The target is a NinX family phage protein from Pantoea.

Target sequence: MNYSEMSGYEINNRIHNIVACEGKYDLKVEGYKVTWTERETGRVIETLRKQYDKEFKDYLSSWADAGPIIQEYLIALKPVPLYVGGYRWFATEGDGLFGLKAVDNNPLRAAMMLFLAMQEKANA

Starting minibinder: GIRWIPEKVKYKDDPEVSSFVLLLRAVQEKIEELESKGLKVYKVKVGEEIGDNTFPIQVLVEEN

Predicted complex (target, then binder):
Amino acid sequence: MNYSEMSGYEINNRIHNIVACEGKYDLKVEGYKVTWTERETGRVIETLRKQYDKEFKDYLSSWADAGPIIQEYLIALKPVPLYVGGYRWFATEGDGLFGLKAVDNNPLRAAMMLFLAMQEKANA
Amino acid sequence: GIRWIPEKVKYKDDPEVSSFVLLLRAVQEKIEELESKGLKVYKVKVGEEIGDNTFPIQVLVEEN
Repeated sequence: MNYSEMSGYEINNRIHNIVACEGKYDLKVEGYKVTWTERETGRVIETLRKQYDKEFKDYLSSWADAGPIIQEYLIALKPVPLYVGGYRWFATEGDGLFGLKAVDNNPLRAAMMLFLAMQEKANA
Repeated sequence: GIRWIPEKVKYKDDPEVSSFVLLLRAVQEKIEELESKGLKVYKVKVGEEIGDNTFPIQVLVEEN
């Protein structure tokens, strides 16, 4: 999965599904509805989008929302200077010597992309 | 045959669990109840809350 090409909304929805719903569903937002398809049965649960949006956490902007994930999964964040100036943020597993990593200008997005990659590897 | 039936689900507030998760759990409990009665559940449509954490739902079922 190429998380760097996903919208922030799509990333947030995947994180929410994992942490709130134990990864049991494939989530899809379509207009005024949110569709939760059970992976094991194919059964579909439709809810109103406005209900979902009221509970929306913003893992890409809120340290309060993302912090528990970062702490639980031991995600390290490091600012790295770019040759052309400025910084990018690397998210790594532990000390960063081995394992998965992700990079983004937004530190929380880097952390959440790493989290999704870690979850995908664990379920493969 | 396959038909829609009306049901209701309700959940208790839990300060450590989001209300959306509580709603999905209540829907799953209703599904299990219907399946124990010999119905196969294909789809659930959750409507707007009618108060006190209670939601009308429409359930697409088939008798086994």

All structures and effects on binding here are a model's predictions, not measurements.

The first design, Q28N+K43I, left predicted binding about the same, so the starting binder remained the template, the best design so far and the base for further edits. In the binder's helix, the shorter Asn28 kept a hydrogen bond to target Tyr25 but no longer reached Glu38. On its second strand, Ile43 still touched target Val44 but gave up lysine's salt bridge to Glu46.

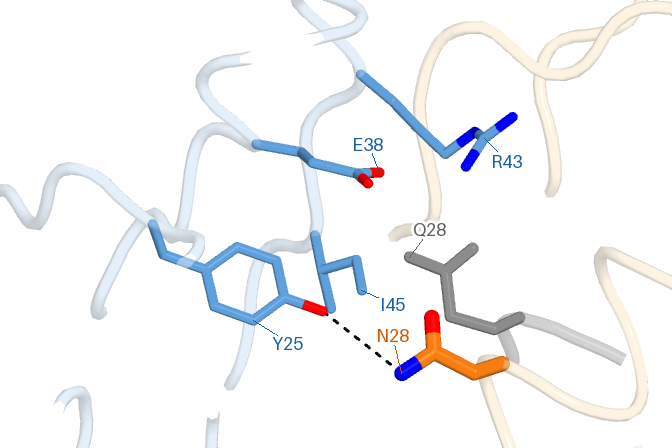
Q28N near target Tyr25 and Glu38, with the old side chain gray, the new one orange and target residues blue. Each close-up shows one of several predicted models, with close polar atoms joined by dashes; the description keeps to bonds found in a majority of the models.

With K45R+V46P, predicted binding was much weaker. Binder Val46 had shared a backbone hydrogen bond with target Glu46, helping pair a strand from each protein. Proline has no amide hydrogen to donate, and that bond disappeared. This probably hurt, although Arg45 also lost most of lysine's contact with target Glu46.

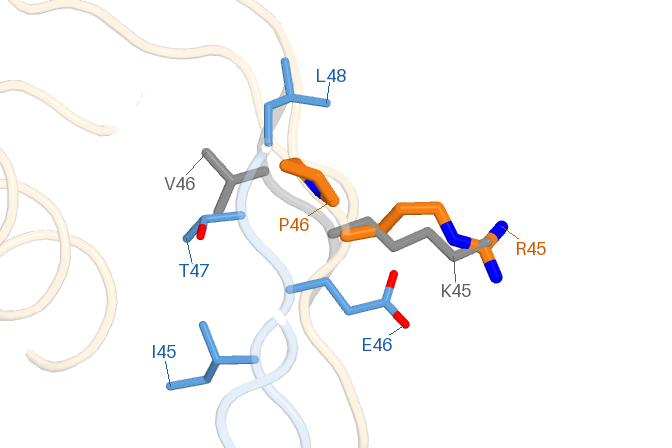
K45R+V46P along target Ile45 to Leu48.

V41D+K45S weakened predicted binding. Asp41 lost valine's contact with target Arg43, despite their opposite charges, and the small Ser45 hardly reached target Glu46. Backbone bonds from binder Tyr42 and Val44 to target Val44 also vanished, suggesting that the paired strands had loosened.

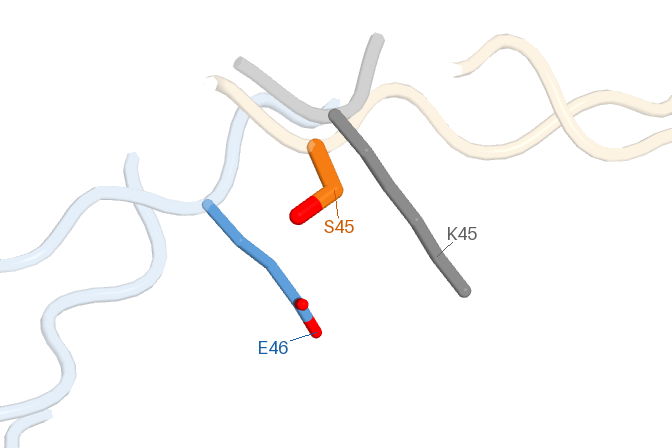
K45S beside target Glu46.

Y42G made little difference to predicted binding. Glycine lost the backbone bond that Tyr42 had made with target Val44, so both the ring and this bond at the end of the pairing seemed dispensable.

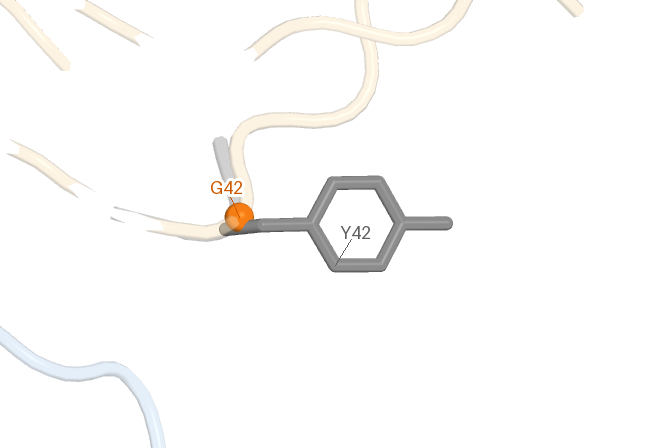
Y42G, with no target residue near enough to draw.

For V41H+Y42W, predicted binding came out weaker. His41 added a hydrogen bond to target Arg43 and Trp42 kept the backbone pairing, so the local contacts offered no explanation. Farther away, binder Gln28 lost its bonds to target Tyr25 and Glu38, perhaps because the larger rings shifted the fit.

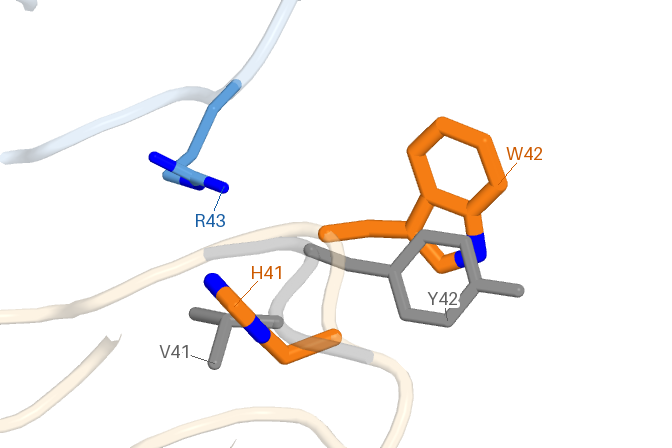
V41H+Y42W next to target Arg43.

L24A+V41I made predicted binding far weaker, and the binder could not be placed reliably. In the template, Leu24 rested against target Trp36, and Val41 against target Arg43. Trimming leucine plausibly removed a hydrophobic support for the helix, though neither edit was tested alone.

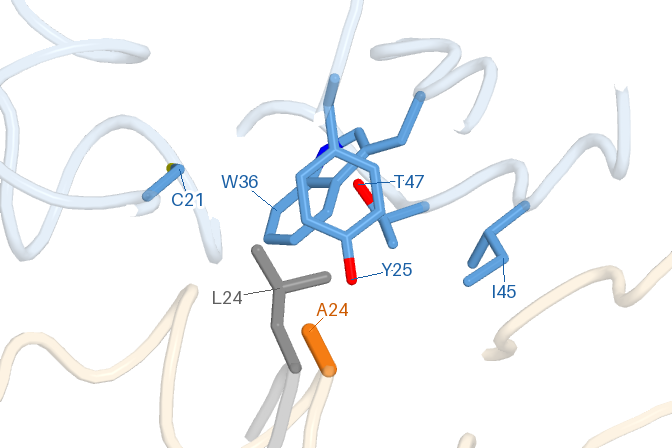
L24A among target Tyr25, Trp36 and Ile45.

Predicted binding was also much weaker for V27R+V44R, again without a trustworthy arrangement of the complex. Binder Val27 had touched target Ile45, while binder Val44 paired with the backbone of target Val44 and Glu46. Long, charged arginines were probably hard to accommodate where compact valines had sat.

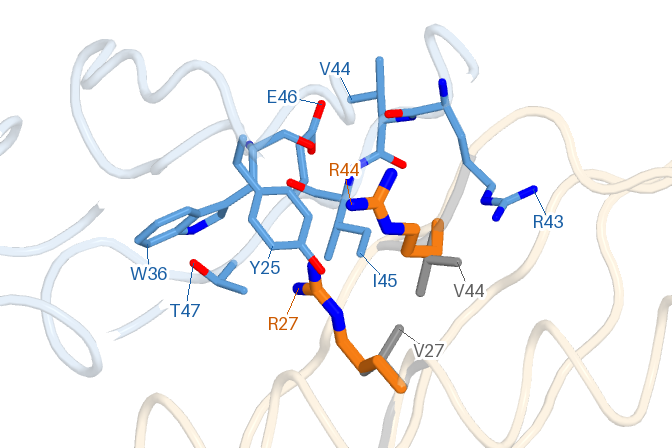
V27R+V44R laid onto the template's pose, near target Trp36 and Arg43 to Thr47.

After E35D, predicted binding was essentially unchanged. Glu35, in the binder's helix, had formed a salt bridge with target Arg43, whereas the shorter aspartate made no lasting contact. That bridge apparently contributed little.

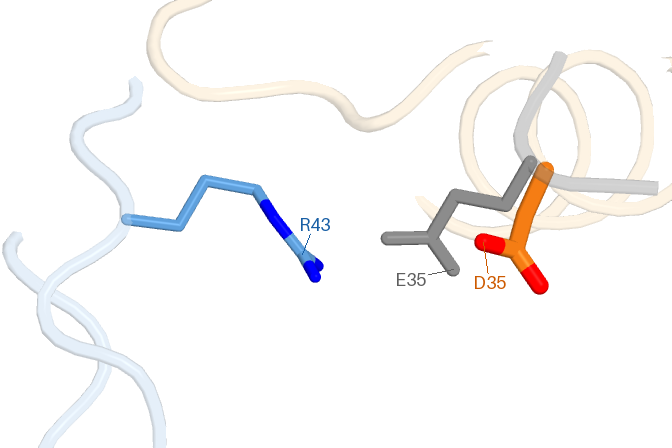
E35D beside target Arg43.

Y42K+K43R likewise left predicted binding about level. Lys42 lost the backbone bond to target Val44, as glycine had. Arg43 preserved the binder's salt bridge to target Glu46, although it also brought its positive charge near target Lys33.

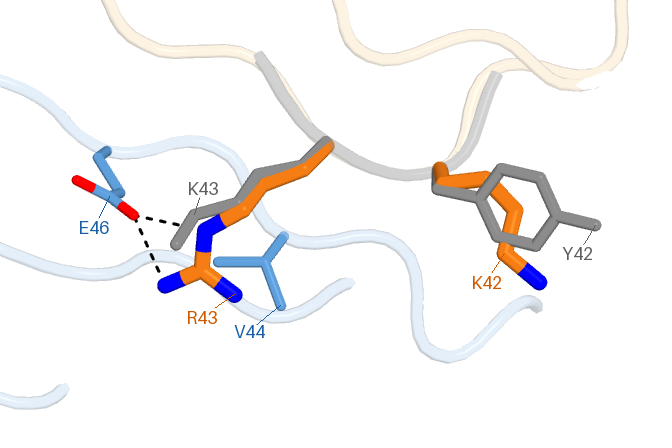
Y42K+K43R with target Val44 and Glu46.

F20W strengthened predicted binding and became the template. Early in the binder's helix, Phe20 had lain against target Trp36, Thr47, Gln51, Tyr52 and Glu55. Tryptophan kept Trp36 and Tyr52 as neighbors and reached target His16 and Ala20. Its broader ring probably filled this largely aromatic site more fully.

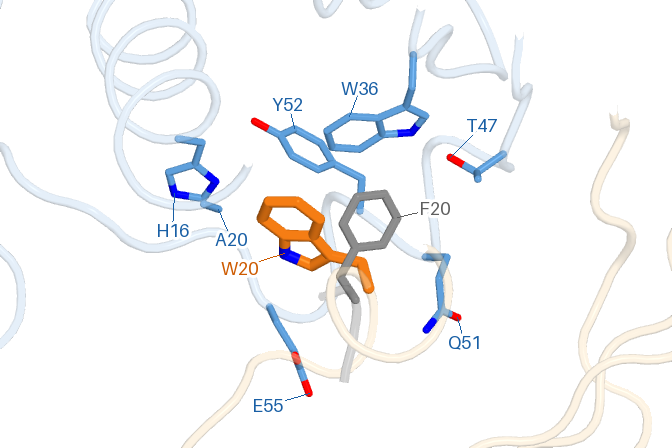
F20W among target His16, Ala20, Trp36 and Tyr52.

Predicted binding grew stronger with S18Q+V27I, and both edits were carried forward. In the loop before the helix, Ser18 had only grazed target Glu55; the longer Gln18 bonded to its backbone and lay against both Glu55 and Lys57. Ile27 kept valine's contact with target Ile45. The new contacts pointed toward glutamine, but either edit could have helped.

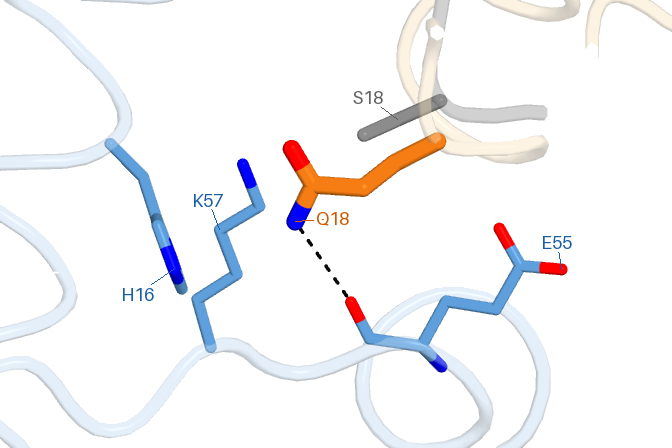
S18Q near target His16, Glu55 and Lys57.

L23T+Q28E gave stronger predicted binding and became the next template. Leu23 had scarcely met target Gln51, while the polar Thr23 hydrogen-bonded to it. Glu28 retained the bond to target Tyr25, and its negative charge added a salt bridge with target Lys24. Binder Ser19 also gained contact with Gln51. Both edits seemed to suit their polar surroundings, though their shares could not be separated.

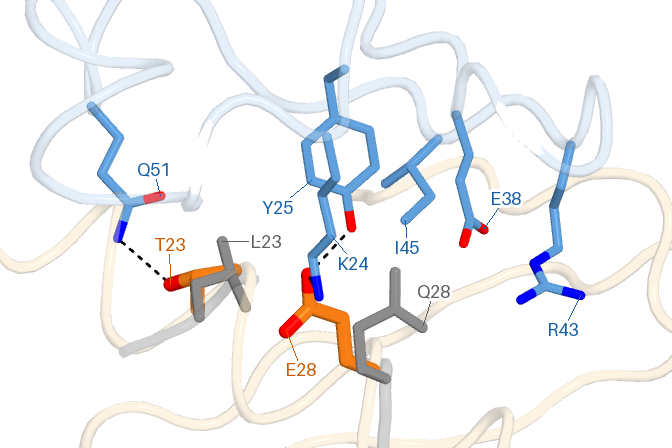
L23T+Q28E with target Lys24, Tyr25 and Gln51.

K45F weakened predicted binding sharply. Phenylalanine kept lysine's contact with target Glu46 and added Leu48, but binder Gln18 and Ser19 lost contacts with target Glu55 and Gln51, respectively. Removing a positive charge beside Glu46, or displacing the helix, may have outweighed the added hydrophobic contact.

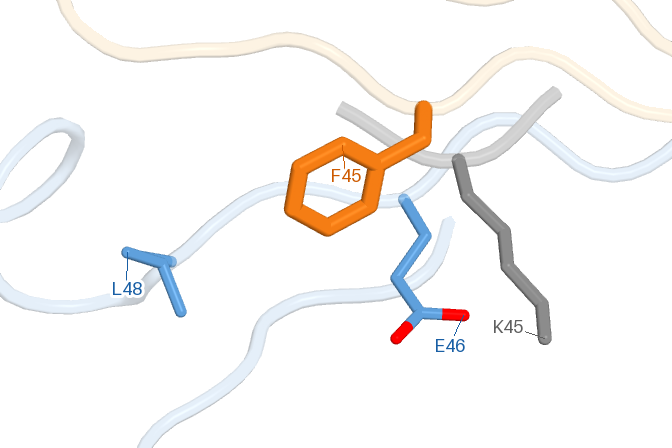
K45F beside target Glu46 and Leu48.

Predicted binding held steady with Y42F. The backbone bond to target Val44 survived, and tyrosine's hydroxyl appeared unnecessary. The template kept Tyr42.

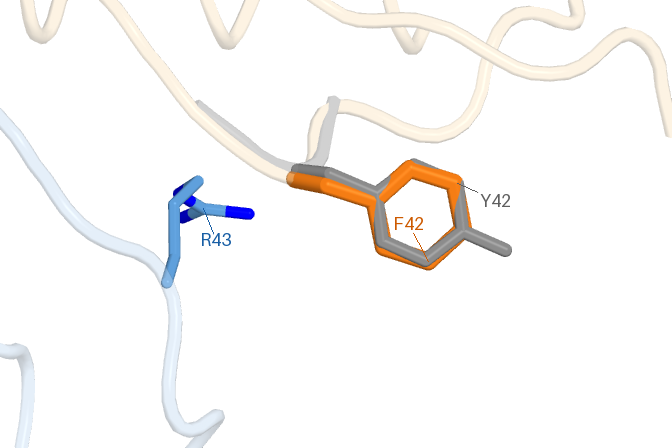
Y42F near target Arg43.

V21I+I27L produced much weaker predicted binding. Ile21 still met target Ala20, but Leu27 nearly lost the contact that isoleucine had made with target Ile45. Valine and isoleucine both branch next to the backbone, and that shape may matter at binder position 27, although extra bulk at 21 could also have contributed.

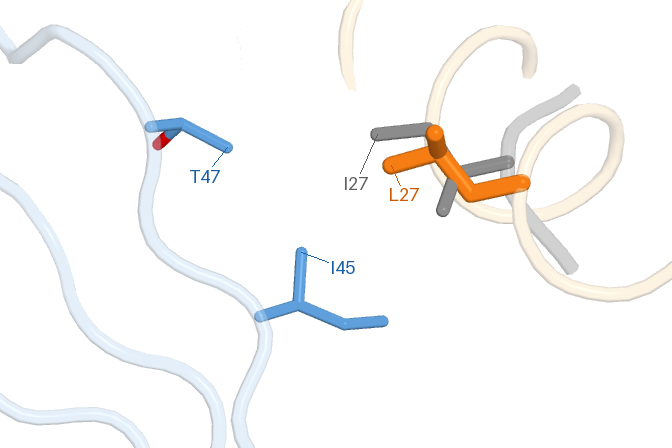
I27L next to target Ile45 and Thr47.

With K43Y, predicted binding became far weaker. Tyrosine stayed against target Val44 and Glu46, replacing the salt bridge with a hydrogen bond. Charge alone was an unlikely explanation, since the earlier design with Ile43 had tolerated losing that bridge. Contacts around binder residues 18 to 20 also rearranged, but the cause remained unclear.

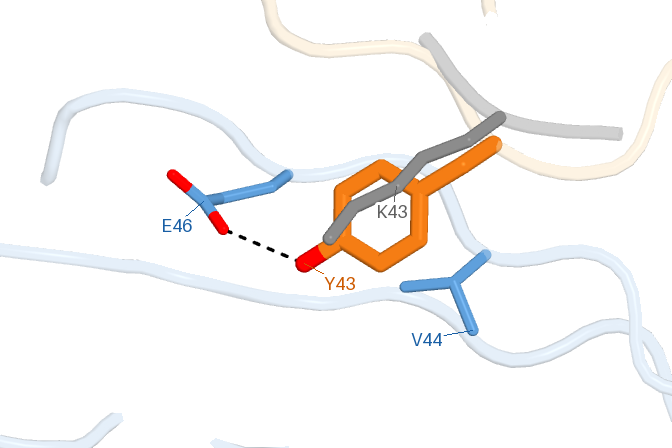
K43Y with target Val44 and Glu46.

S19N+W20F greatly weakened predicted binding. Ser19 had hydrogen-bonded to both target Gln51 and Glu55, whereas Asn19 held only Glu55. Phe20 kept the aromatic neighbors but lost Gln51 and, lacking tryptophan's ring NH, the side-chain bond to the backbone of Glu55. Together the edits probably loosened the start of the helix.

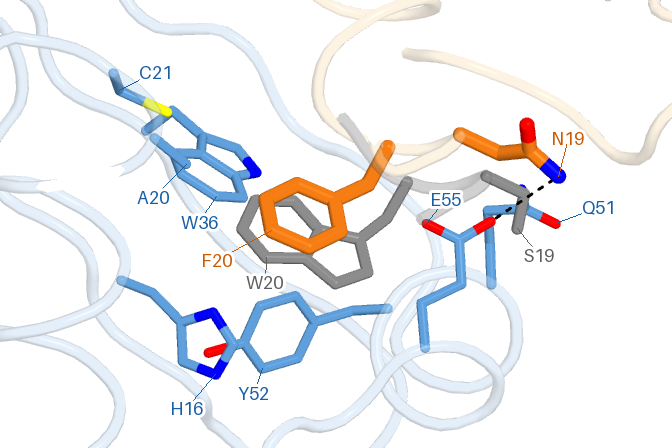
S19N+W20F among target Trp36, Gln51, Tyr52 and Glu55.

L24A+E48L left predicted binding much weaker, with no dependable placement of the binder. Leu24 had nestled against target Trp36 and Ile45, and Glu48, in a binder loop, had formed a salt bridge with target Lys50 that leucine could not make. Both designs containing Ala24 fared alike, which implicated that edit without isolating it.

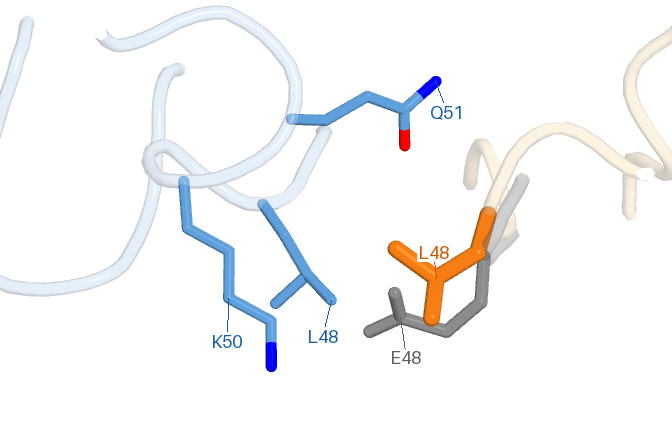
E48L near target Leu48, Lys50 and Gln51.

Predicted binding was weaker for T23L+L24I. Restoring Leu23 removed the hydrogen bond to target Gln51, and binder Ser19 lost contacts there too. Ile24 touched target Trp36 but no longer Ile45. Either loss could have accounted for the result.

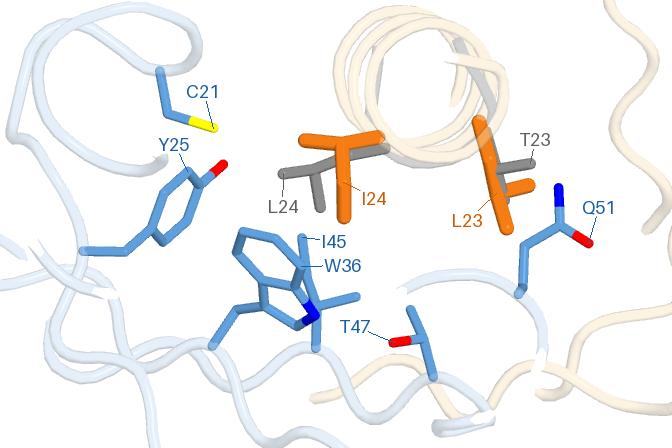
T23L+L24I with target Trp36, Ile45 and Gln51.

The best design overall carried S18Q+F20W+L23T+V27I+Q28E. Its predicted binding was much stronger than that of the starting binder, and its interface was modelled with confidence.

Final sequence: GIRWIPEKVKYKDDPEVQSWVLTLRAIEEKIEELESKGLKVYKVKVGEEIGDNTFPIQVLVEEN

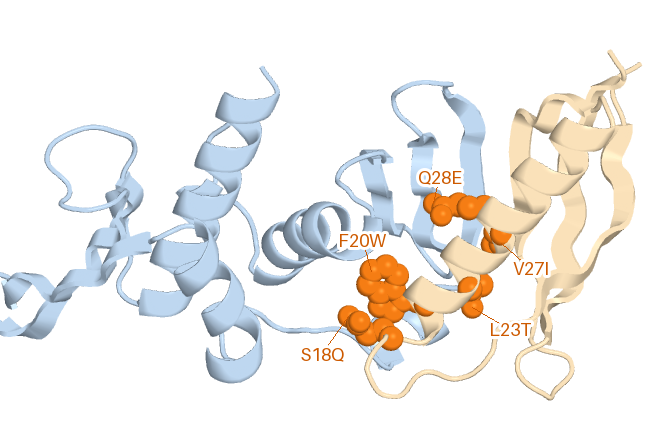
The final complex, with the target pale blue, the binder pale orange and side chains that differ from the start as orange spheres.

For this target, the predictions favored a binder with a closely fitted helix beside a pairing strand. On the helix, they favored tryptophan at 20 among target His16, Trp36 and Tyr52, leucine at 24 against Trp36 and Ile45, and isoleucine or valine at 27 against Ile45. Around these sat polar residues, each introduced alongside another edit: Gln18 for target Glu55 and Lys57, Thr23 for target Gln51, and Glu28 for target Lys24 and Tyr25. The small, original Ser19 linked target Gln51 and Glu55.

On the strand, the predictions favored keeping binder Val44 and Val46 paired with the target's backbone, with lysine or arginine at 43 and lysine at 45 near target Glu46. Binder position 42 accepted varied side chains, and 35 tolerated shortening. The clearest things to avoid were tyrosine at 43 and phenylalanine at 45. Combined edits also argued, less directly, against proline at 46, arginine at 27 or 44, leucine at 27, alanine at 24 and replacing binder Val41.